# Varying a nanobody against tRNA 5-hydroxyuridine methyltransferase

The starting design is a 121-residue nanobody modelled against a mostly helical face of tRNA 5-hydroxyuridine methyltransferase from Bacillota. However plausible they seem, the structures and binding effects here are all computed, not measured.

Target sequence: MEEYAKANAIPIAQPETMRFIEVLIKSTNAKKVLEIGSAIGYSAISMAMCGASVTTIERDENMLSVVRSNIKKYAFDKRIKVLAGDALSVVENLSGTFDFIFLDAAKGQYPEFLPHLLRLLKDGGILVSDNILYRGMVATDELAIRRKTTIIKRLRAYLDTLCHSDELTTAIVPIGDGAAVSVKKSSNRQ

Starting design: EVQLLESGGGLVQPGGSLRLSCAASGFTGTPIISSWVRQAPGKGPEWVSGILVETGSTYYADSVKGRFTISRDNSKNTLYLQMNSLRAEDTAVYYCARLDRYSDGRAEIYRGQGTLVTVSS

A model of the two together, with the target as the first chain:
């Protein structure tokens, strides 16, 4: 009987979102995964169990300690790399490419992440942007709350960019709190 | 008081089978990942198998695929590892581990004391 726990649980990716990610990783044989938003390490460990090598980013000192301990206790310390720091700063300076990127960070920053994520995503790679409907507020003005207007505007701009980009093919999938699934187009498209 | 109790280890001949159990009690968190980790004498720990509690998906290290089966009994809060076609290199202390999540956002791994499996002719 957890009277307070249900109302105040720190979010992790919903079960249907994690199953969807599992299907995508397995069906595309994705080997190198970037995760923006480590939280407690649930998604990173789950994707490593699917066979991927995972790079995840966390800034909070307490969470870094927890995530690193969890990774070591599961013996995944060679499969999961935890980068400490502000996620936007880390991705700005990150090099190389990834087969799969999972974006589950601060929703108001999604537009600022996108140029860096496009650079880091290989041709044919998959970007999953989680919780893009923001409890319905992004989809309709009727649910918009005045204090959330800036976040909603930024998410709408992000979705507009994803859906109209010449570099991406995007579908909105009604799983969990909504996910945008984007595939990076080949640079040699006619 | 939280407790993980492994049992079912012992001495077995190559080609034999064992079933490990891990009974959980006293937990107030929500389990999200349960796993078996083993440590052979003089070696570092090795992840063996895991289950995502919310999806029911199971996963195996390449070294044990096709020989080991992880399962969970929802009604008994017990994790199992069925080990078939055992080999000498499977000799290790086997630990169950579970990652629990709490309402305040903490995530903690709990690990049992382990149960010894010896595969020897």

Numbering runs sequentially along each chain, without an antibody scheme. Binder residues I33, S35, V37, A97, L99 and I109 gather around the target's Y74, while binder I33, W47, L52 and Y59 cover the target's M49. Of the binding loops, CDR2 extends to target P15, R19 and E22, and CDR3 to target I10, I12 and I40. Each candidate is compared with the baseline, the best design so far.

## Candidate 1

Problem: Binder A97, in CDR3, rests against target Y74. What follows from A to L at position 97?

Solution: The candidate is predicted to bind worse and is dropped. The model cannot place it reliably; perhaps the space beside the tyrosine fits a methyl group but not leucine.

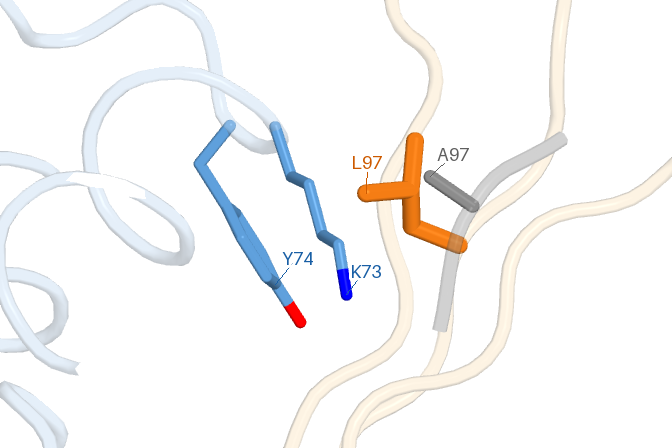
A to L at position 97 near target K73 and Y74, with the old side chain gray, the new one orange and target residues blue. Each close-up shows one of several predicted models, with close polar atoms joined by dashes; the discussion ignores those that don't recur across predictions.

## Candidate 2

Problem: In CDR1, binder S35 also touches target Y74. How does S to R at position 35 fare?

Solution: The change is expected to hurt, so serine stays. No dependable pose emerges, but a long, charged arginine probably crowds this largely nonpolar patch.

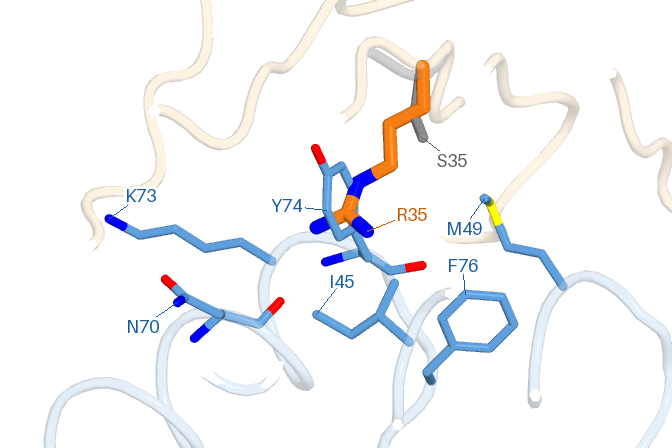
S to R at position 35, laid onto the baseline pose, with target M49, Y74 and F76.

## Candidate 3

Problem: Binder I109, in CDR3, lies along target N70, K73 and Y74. What does I to P at position 109 do?

Solution: It brings a predicted loss, and isoleucine is kept. The new arrangement is uncertain. Proline restricts the backbone and lacks an amide hydrogen, so it may distort this stretch.

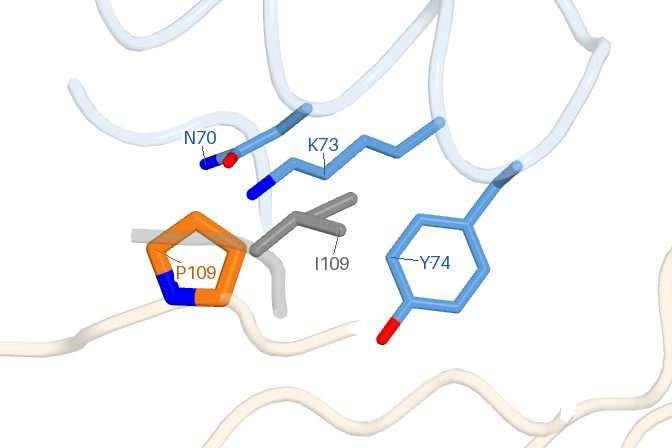
I to P at position 109, with target N70, K73 and Y74.

## Candidate 4

Problem: Binder A107, in CDR3, touches target I40. What comes of A to Y at position 107?

Solution: This candidate is predicted to bind far more tightly and becomes the baseline. Y107 nestles against target I10, I12 and I40 and hydrogen-bonds to the I10 backbone, while binder R101 loses its contact with I12. The ring probably covers greasy loop surface that alanine cannot reach.

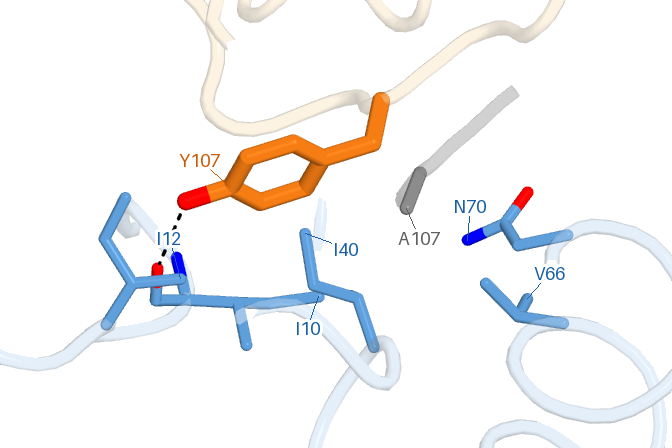
A to Y at position 107, with target I10, I12 and I40.

## Candidate 5

Problem: Binder D104, in CDR3, only grazes target K6, A7 and N8. What is the effect of D to Y at position 104?

Solution: A large predicted loss leaves aspartate in place. The tyrosine merely brushes target P11, and such faint contacts do not explain the result. Aspartate may help shape the loop.

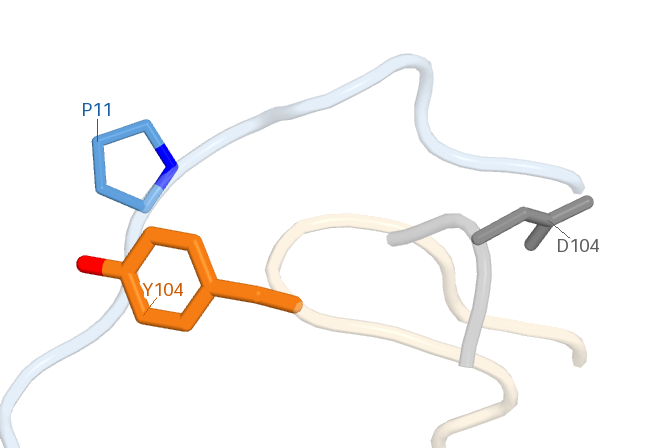
D to Y at position 104, with the old binder laid onto the new pose, near target P11.

## Candidate 6

Problem: Binder E54, in CDR2, leans on target P15. How does E to F at position 54 compare?

Solution: By the model, it is far less likely to bind, so glutamate remains. Its contacts cannot be read with confidence. Although aromatic rings can stack on proline, this site may need a polar or charged tip.

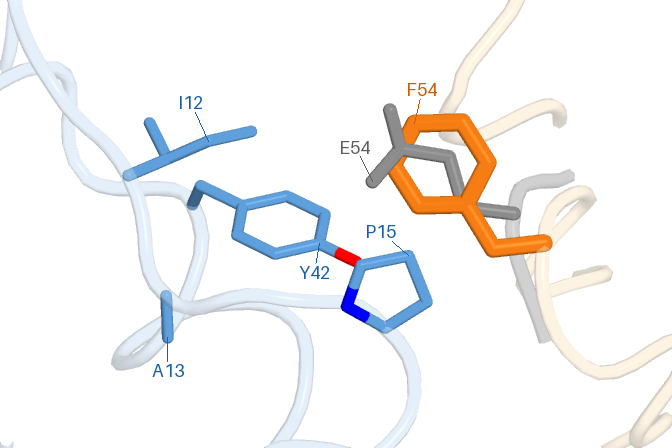
E to F at position 54, with target P15 and Y42.

## Candidate 7

Problem: Binder Y107 covers target I10, I12 and I40 and hydrogen-bonds to the I10 backbone. What happens with Y to N at position 107?

Solution: Binding is predicted to be much weaker, and tyrosine stays. The model finds no convincing placement. Short, polar asparagine is presumably a poor partner for the isoleucines.

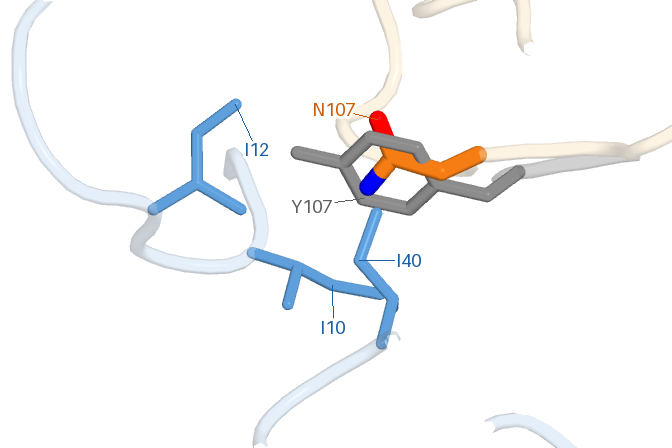
Y to N at position 107, with target I10, I12 and I40.

## Candidate 8

Problem: Binder T55, in CDR2, sits against target P15 and R19. What does T to N at position 55 bring?

Solution: The change is expected to hurt badly and is discarded. With the pose unresolved, one guess is that threonine's compact, methyl-bearing branch fits this helix in a way that asparagine's amide cannot.

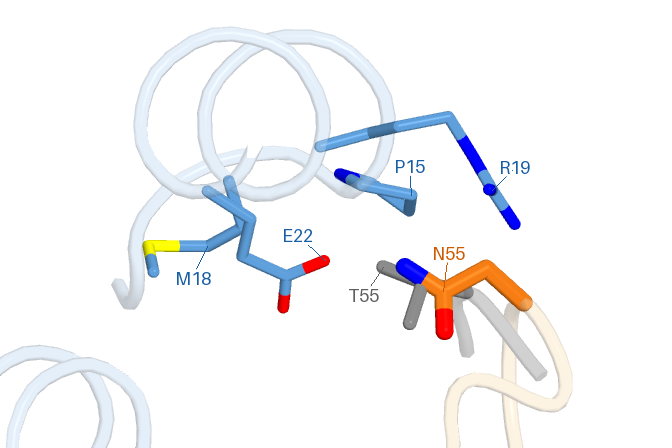
T to N at position 55, laid onto the baseline pose, with target P15, R19 and E22.

## Candidate 9

Problem: Binder E54 contacts target P15. What results from E to I at position 54?

Solution: The candidate is predicted to bind far worse and is set aside, with no trustworthy structure. Isoleucine and phenylalanine differ in shape yet fare alike, which suggests that losing the carboxylate is the shared cost.

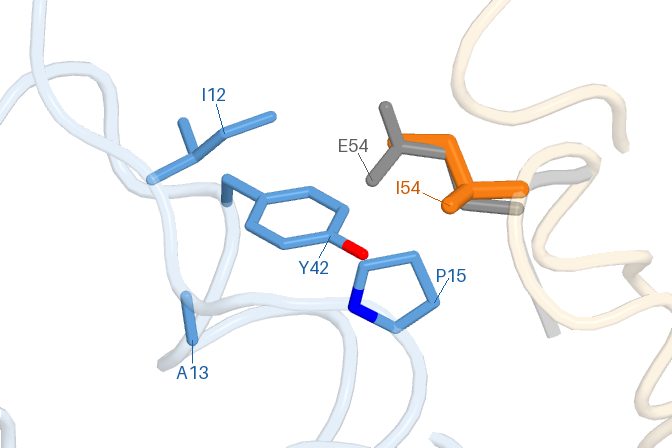
E to I at position 54, with target P15 and Y42.

## Candidate 10

Problem: Binder R106, in CDR3, has no lasting contact with the target. How does R to S at position 106 turn out?

Solution: It gives a predicted gain, and S106 joins the baseline. Serine makes no consistent contact either, so the interface offers no explanation. Removing bulk or positive charge beside binder Y107 may let the loop settle.

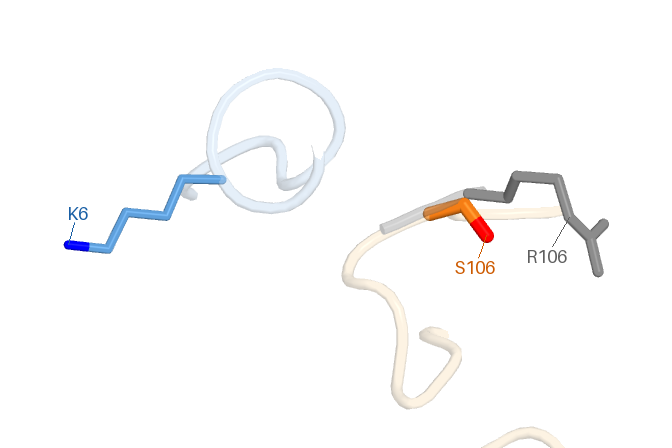
R to S at position 106, with target K6.

## Candidate 11

Problem: Binder R98, in CDR3, scarcely reaches target Y74. What follows from R to V at position 98?

Solution: The candidate is predicted to bind better and becomes the baseline. V98 still only skims Y74, but the binder's framework residue R111 now meets target K73. The benefit may be indirect, with strand-favoring valine steadying the base of CDR3.

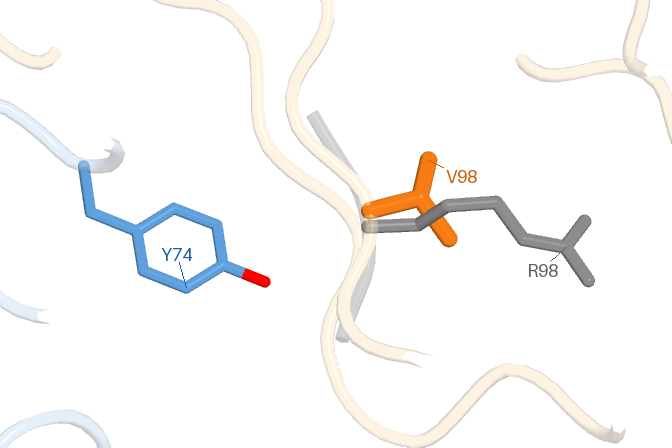
R to V at position 98, with target Y74.

## Candidate 12

Problem: Binder L99, in CDR3, presses against target Y74 and hydrogen-bonds to it through its own backbone. What does L to Y at position 99 do?

Solution: The model makes binding much less likely, so leucine is retained. No clear pose results. The larger ring may crowd Y74 and pull the binder's backbone out of bonding range.

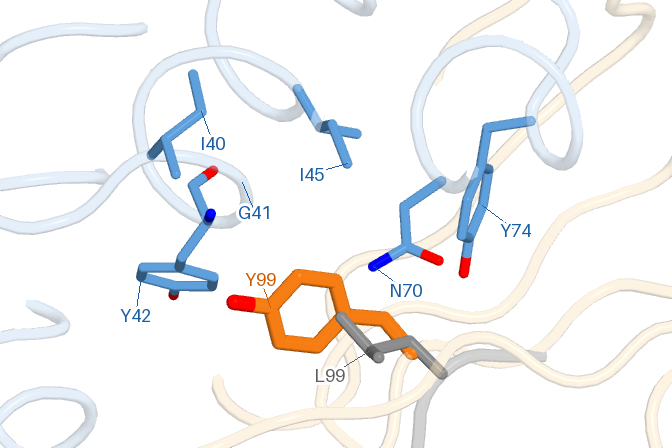
L to Y at position 99, with target I40, Y42 and Y74.

## Candidate 13

Problem: Binder I33, in CDR1, sits among target Y42, I45, M49 and Y74, its backbone hydrogen-bonded to Y74. How does I to Y at position 33 fare?

Solution: The predicted loss is large, and the baseline stands. The placement is doubtful, but tyrosine is probably too bulky for a hollow that isoleucine already fills.

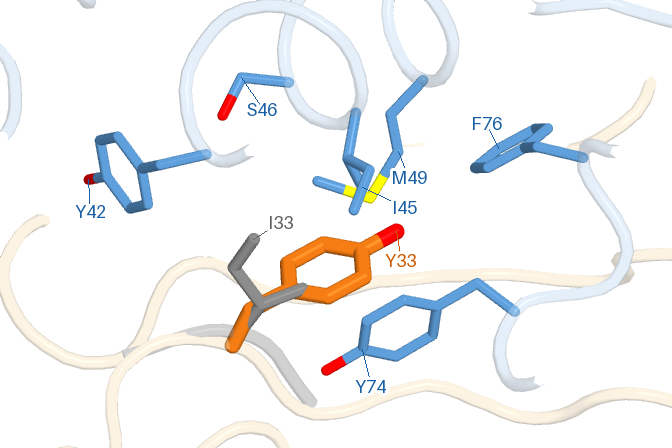
I to Y at position 33, laid onto the baseline pose, with target Y42, I45, M49 and Y74.

## Candidate 14

Problem: Binder I33 has those same contacts with target Y42, I45, M49 and Y74. What about I to T at position 33?

Solution: This candidate is predicted to bind far more weakly and is dropped. It too lacks a reliable pose. Threonine keeps the branching but is smaller and polar, so the site appears to require both the size and the greasiness of isoleucine.

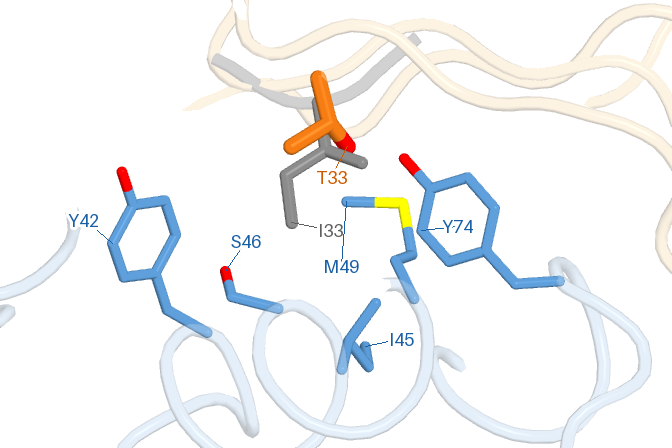
I to T at position 33, laid onto the baseline pose, with target Y42, I45, M49 and Y74.

## Candidate 15

Problem: Binder S34, in CDR1, makes only glancing contact with target Y74. What comes of S to L at position 34?

Solution: It is expected to hurt, so serine remains. Leucine hardly engages Y74 either, and binder S57 loses a hydrogen bond to target R19. Added bulk within the nanobody may nudge CDR2.

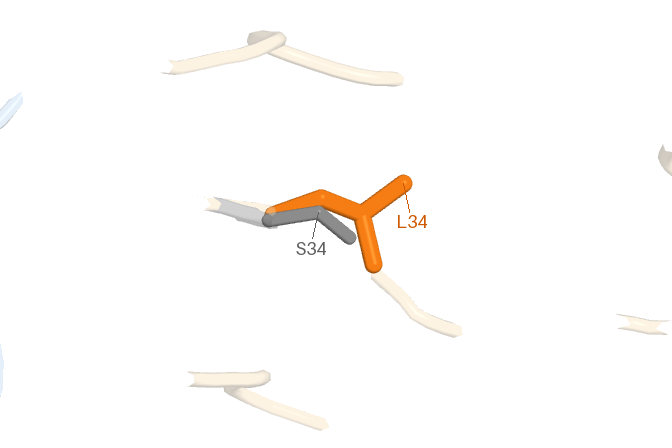
S to L at position 34, with no target residue close enough to draw.

## Candidate 16

Problem: In the current baseline, binder Y107 lies against target I12 and I40. What is the effect of Y to W at position 107?

Solution: Predicted binding is far worse, and tyrosine is kept. W107 touches target I10, I12 and I40, and the backbone of binder I109 gains a hydrogen bond to target K73. However, binder L52, L99 and R111 lose their packing against target Y42, Y74 and K73, respectively. The bigger ring may fit locally only by shifting the rest of the interface.

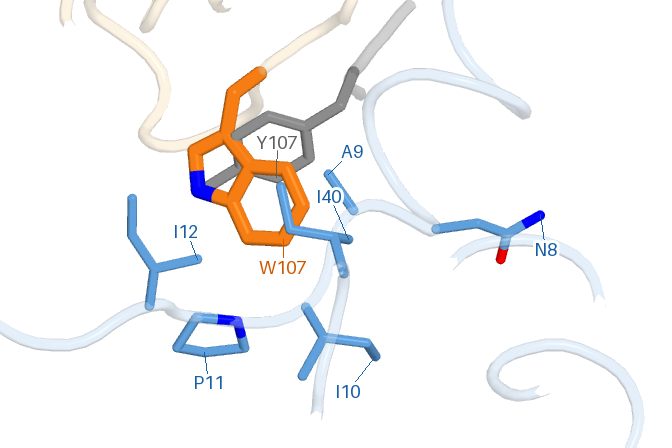
Y to W at position 107, with target I10, I12 and I40.

## Candidate 17

Problem: With binder Y107 resting on target I12 and I40, what does Y to D at position 107 bring?

Solution: A large predicted loss leaves the baseline unchanged. D107 touches only target I40. Binder I109 gains a backbone hydrogen bond to target K73, while binder R111 loses its contact there. Aspartate likely leaves I12 uncovered and puts a charge against nonpolar surface.

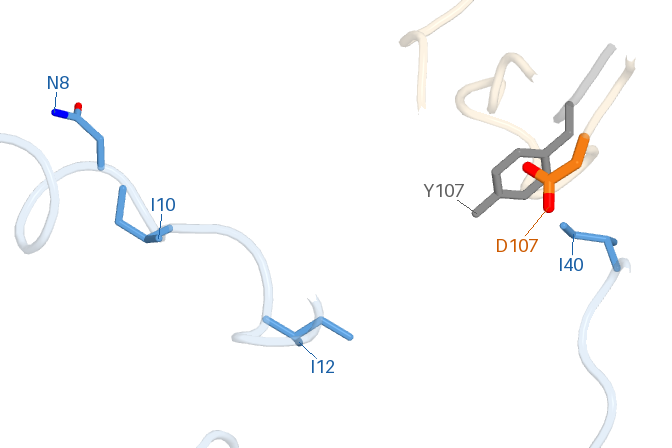
Y to D at position 107, with target I10, I12 and I40.

## The resulting design and what the target favors

Candidate 11 is the best overall. It carries A to Y at position 107, R to S at position 106 and R to V at position 98. Its interface is modelled with confidence, and it is predicted to bind far better than the start.

Final design: EVQLLESGGGLVQPGGSLRLSCAASGFTGTPIISSWVRQAPGKGPEWVSGILVETGSTYYADSVKGRFTISRDNSKNTLYLQMNSLRAEDTAVYYCAVLDRYSDGSYEIYRGQGTLVTVSS

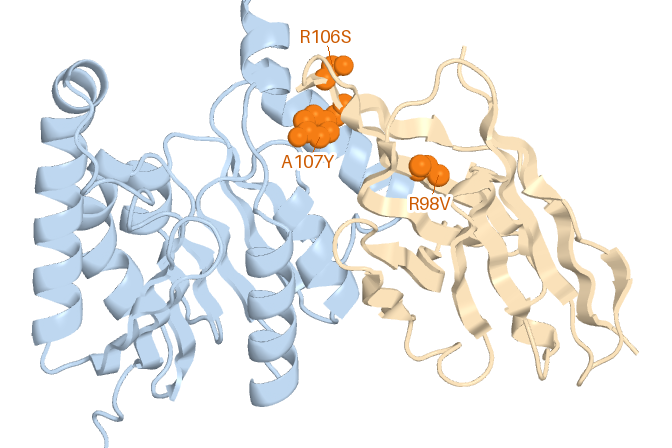
The whole final complex, with the target pale blue, the binder pale orange and side chains that differ from the start as orange spheres.

The predictions favor a snug, mostly nonpolar fit around target Y74 and M49. On the binder, that means isoleucine at 33 and 109, leucine at 99, and small residues at 35 and 97. Binder V37, W47, L52 and Y59 complete this surface, though no candidate tests them. Over target I12 and I40, tyrosine at binder position 107 is preferred to alanine, to short polar or charged residues, and to the larger tryptophan.

Near target P15 and R19, the model favors keeping binder T55 and E54; in the final design, the glutamate also hydrogen-bonds to target Y42. Binder positions with little direct contact matter too, with valine preferred to arginine at 98, serine to arginine at 106, and aspartate to tyrosine at 104. The predictions argue against added bulk at 33, 34, 35, 97 and 99, a small polar residue at 33, a nonpolar one at 54, and proline at 109.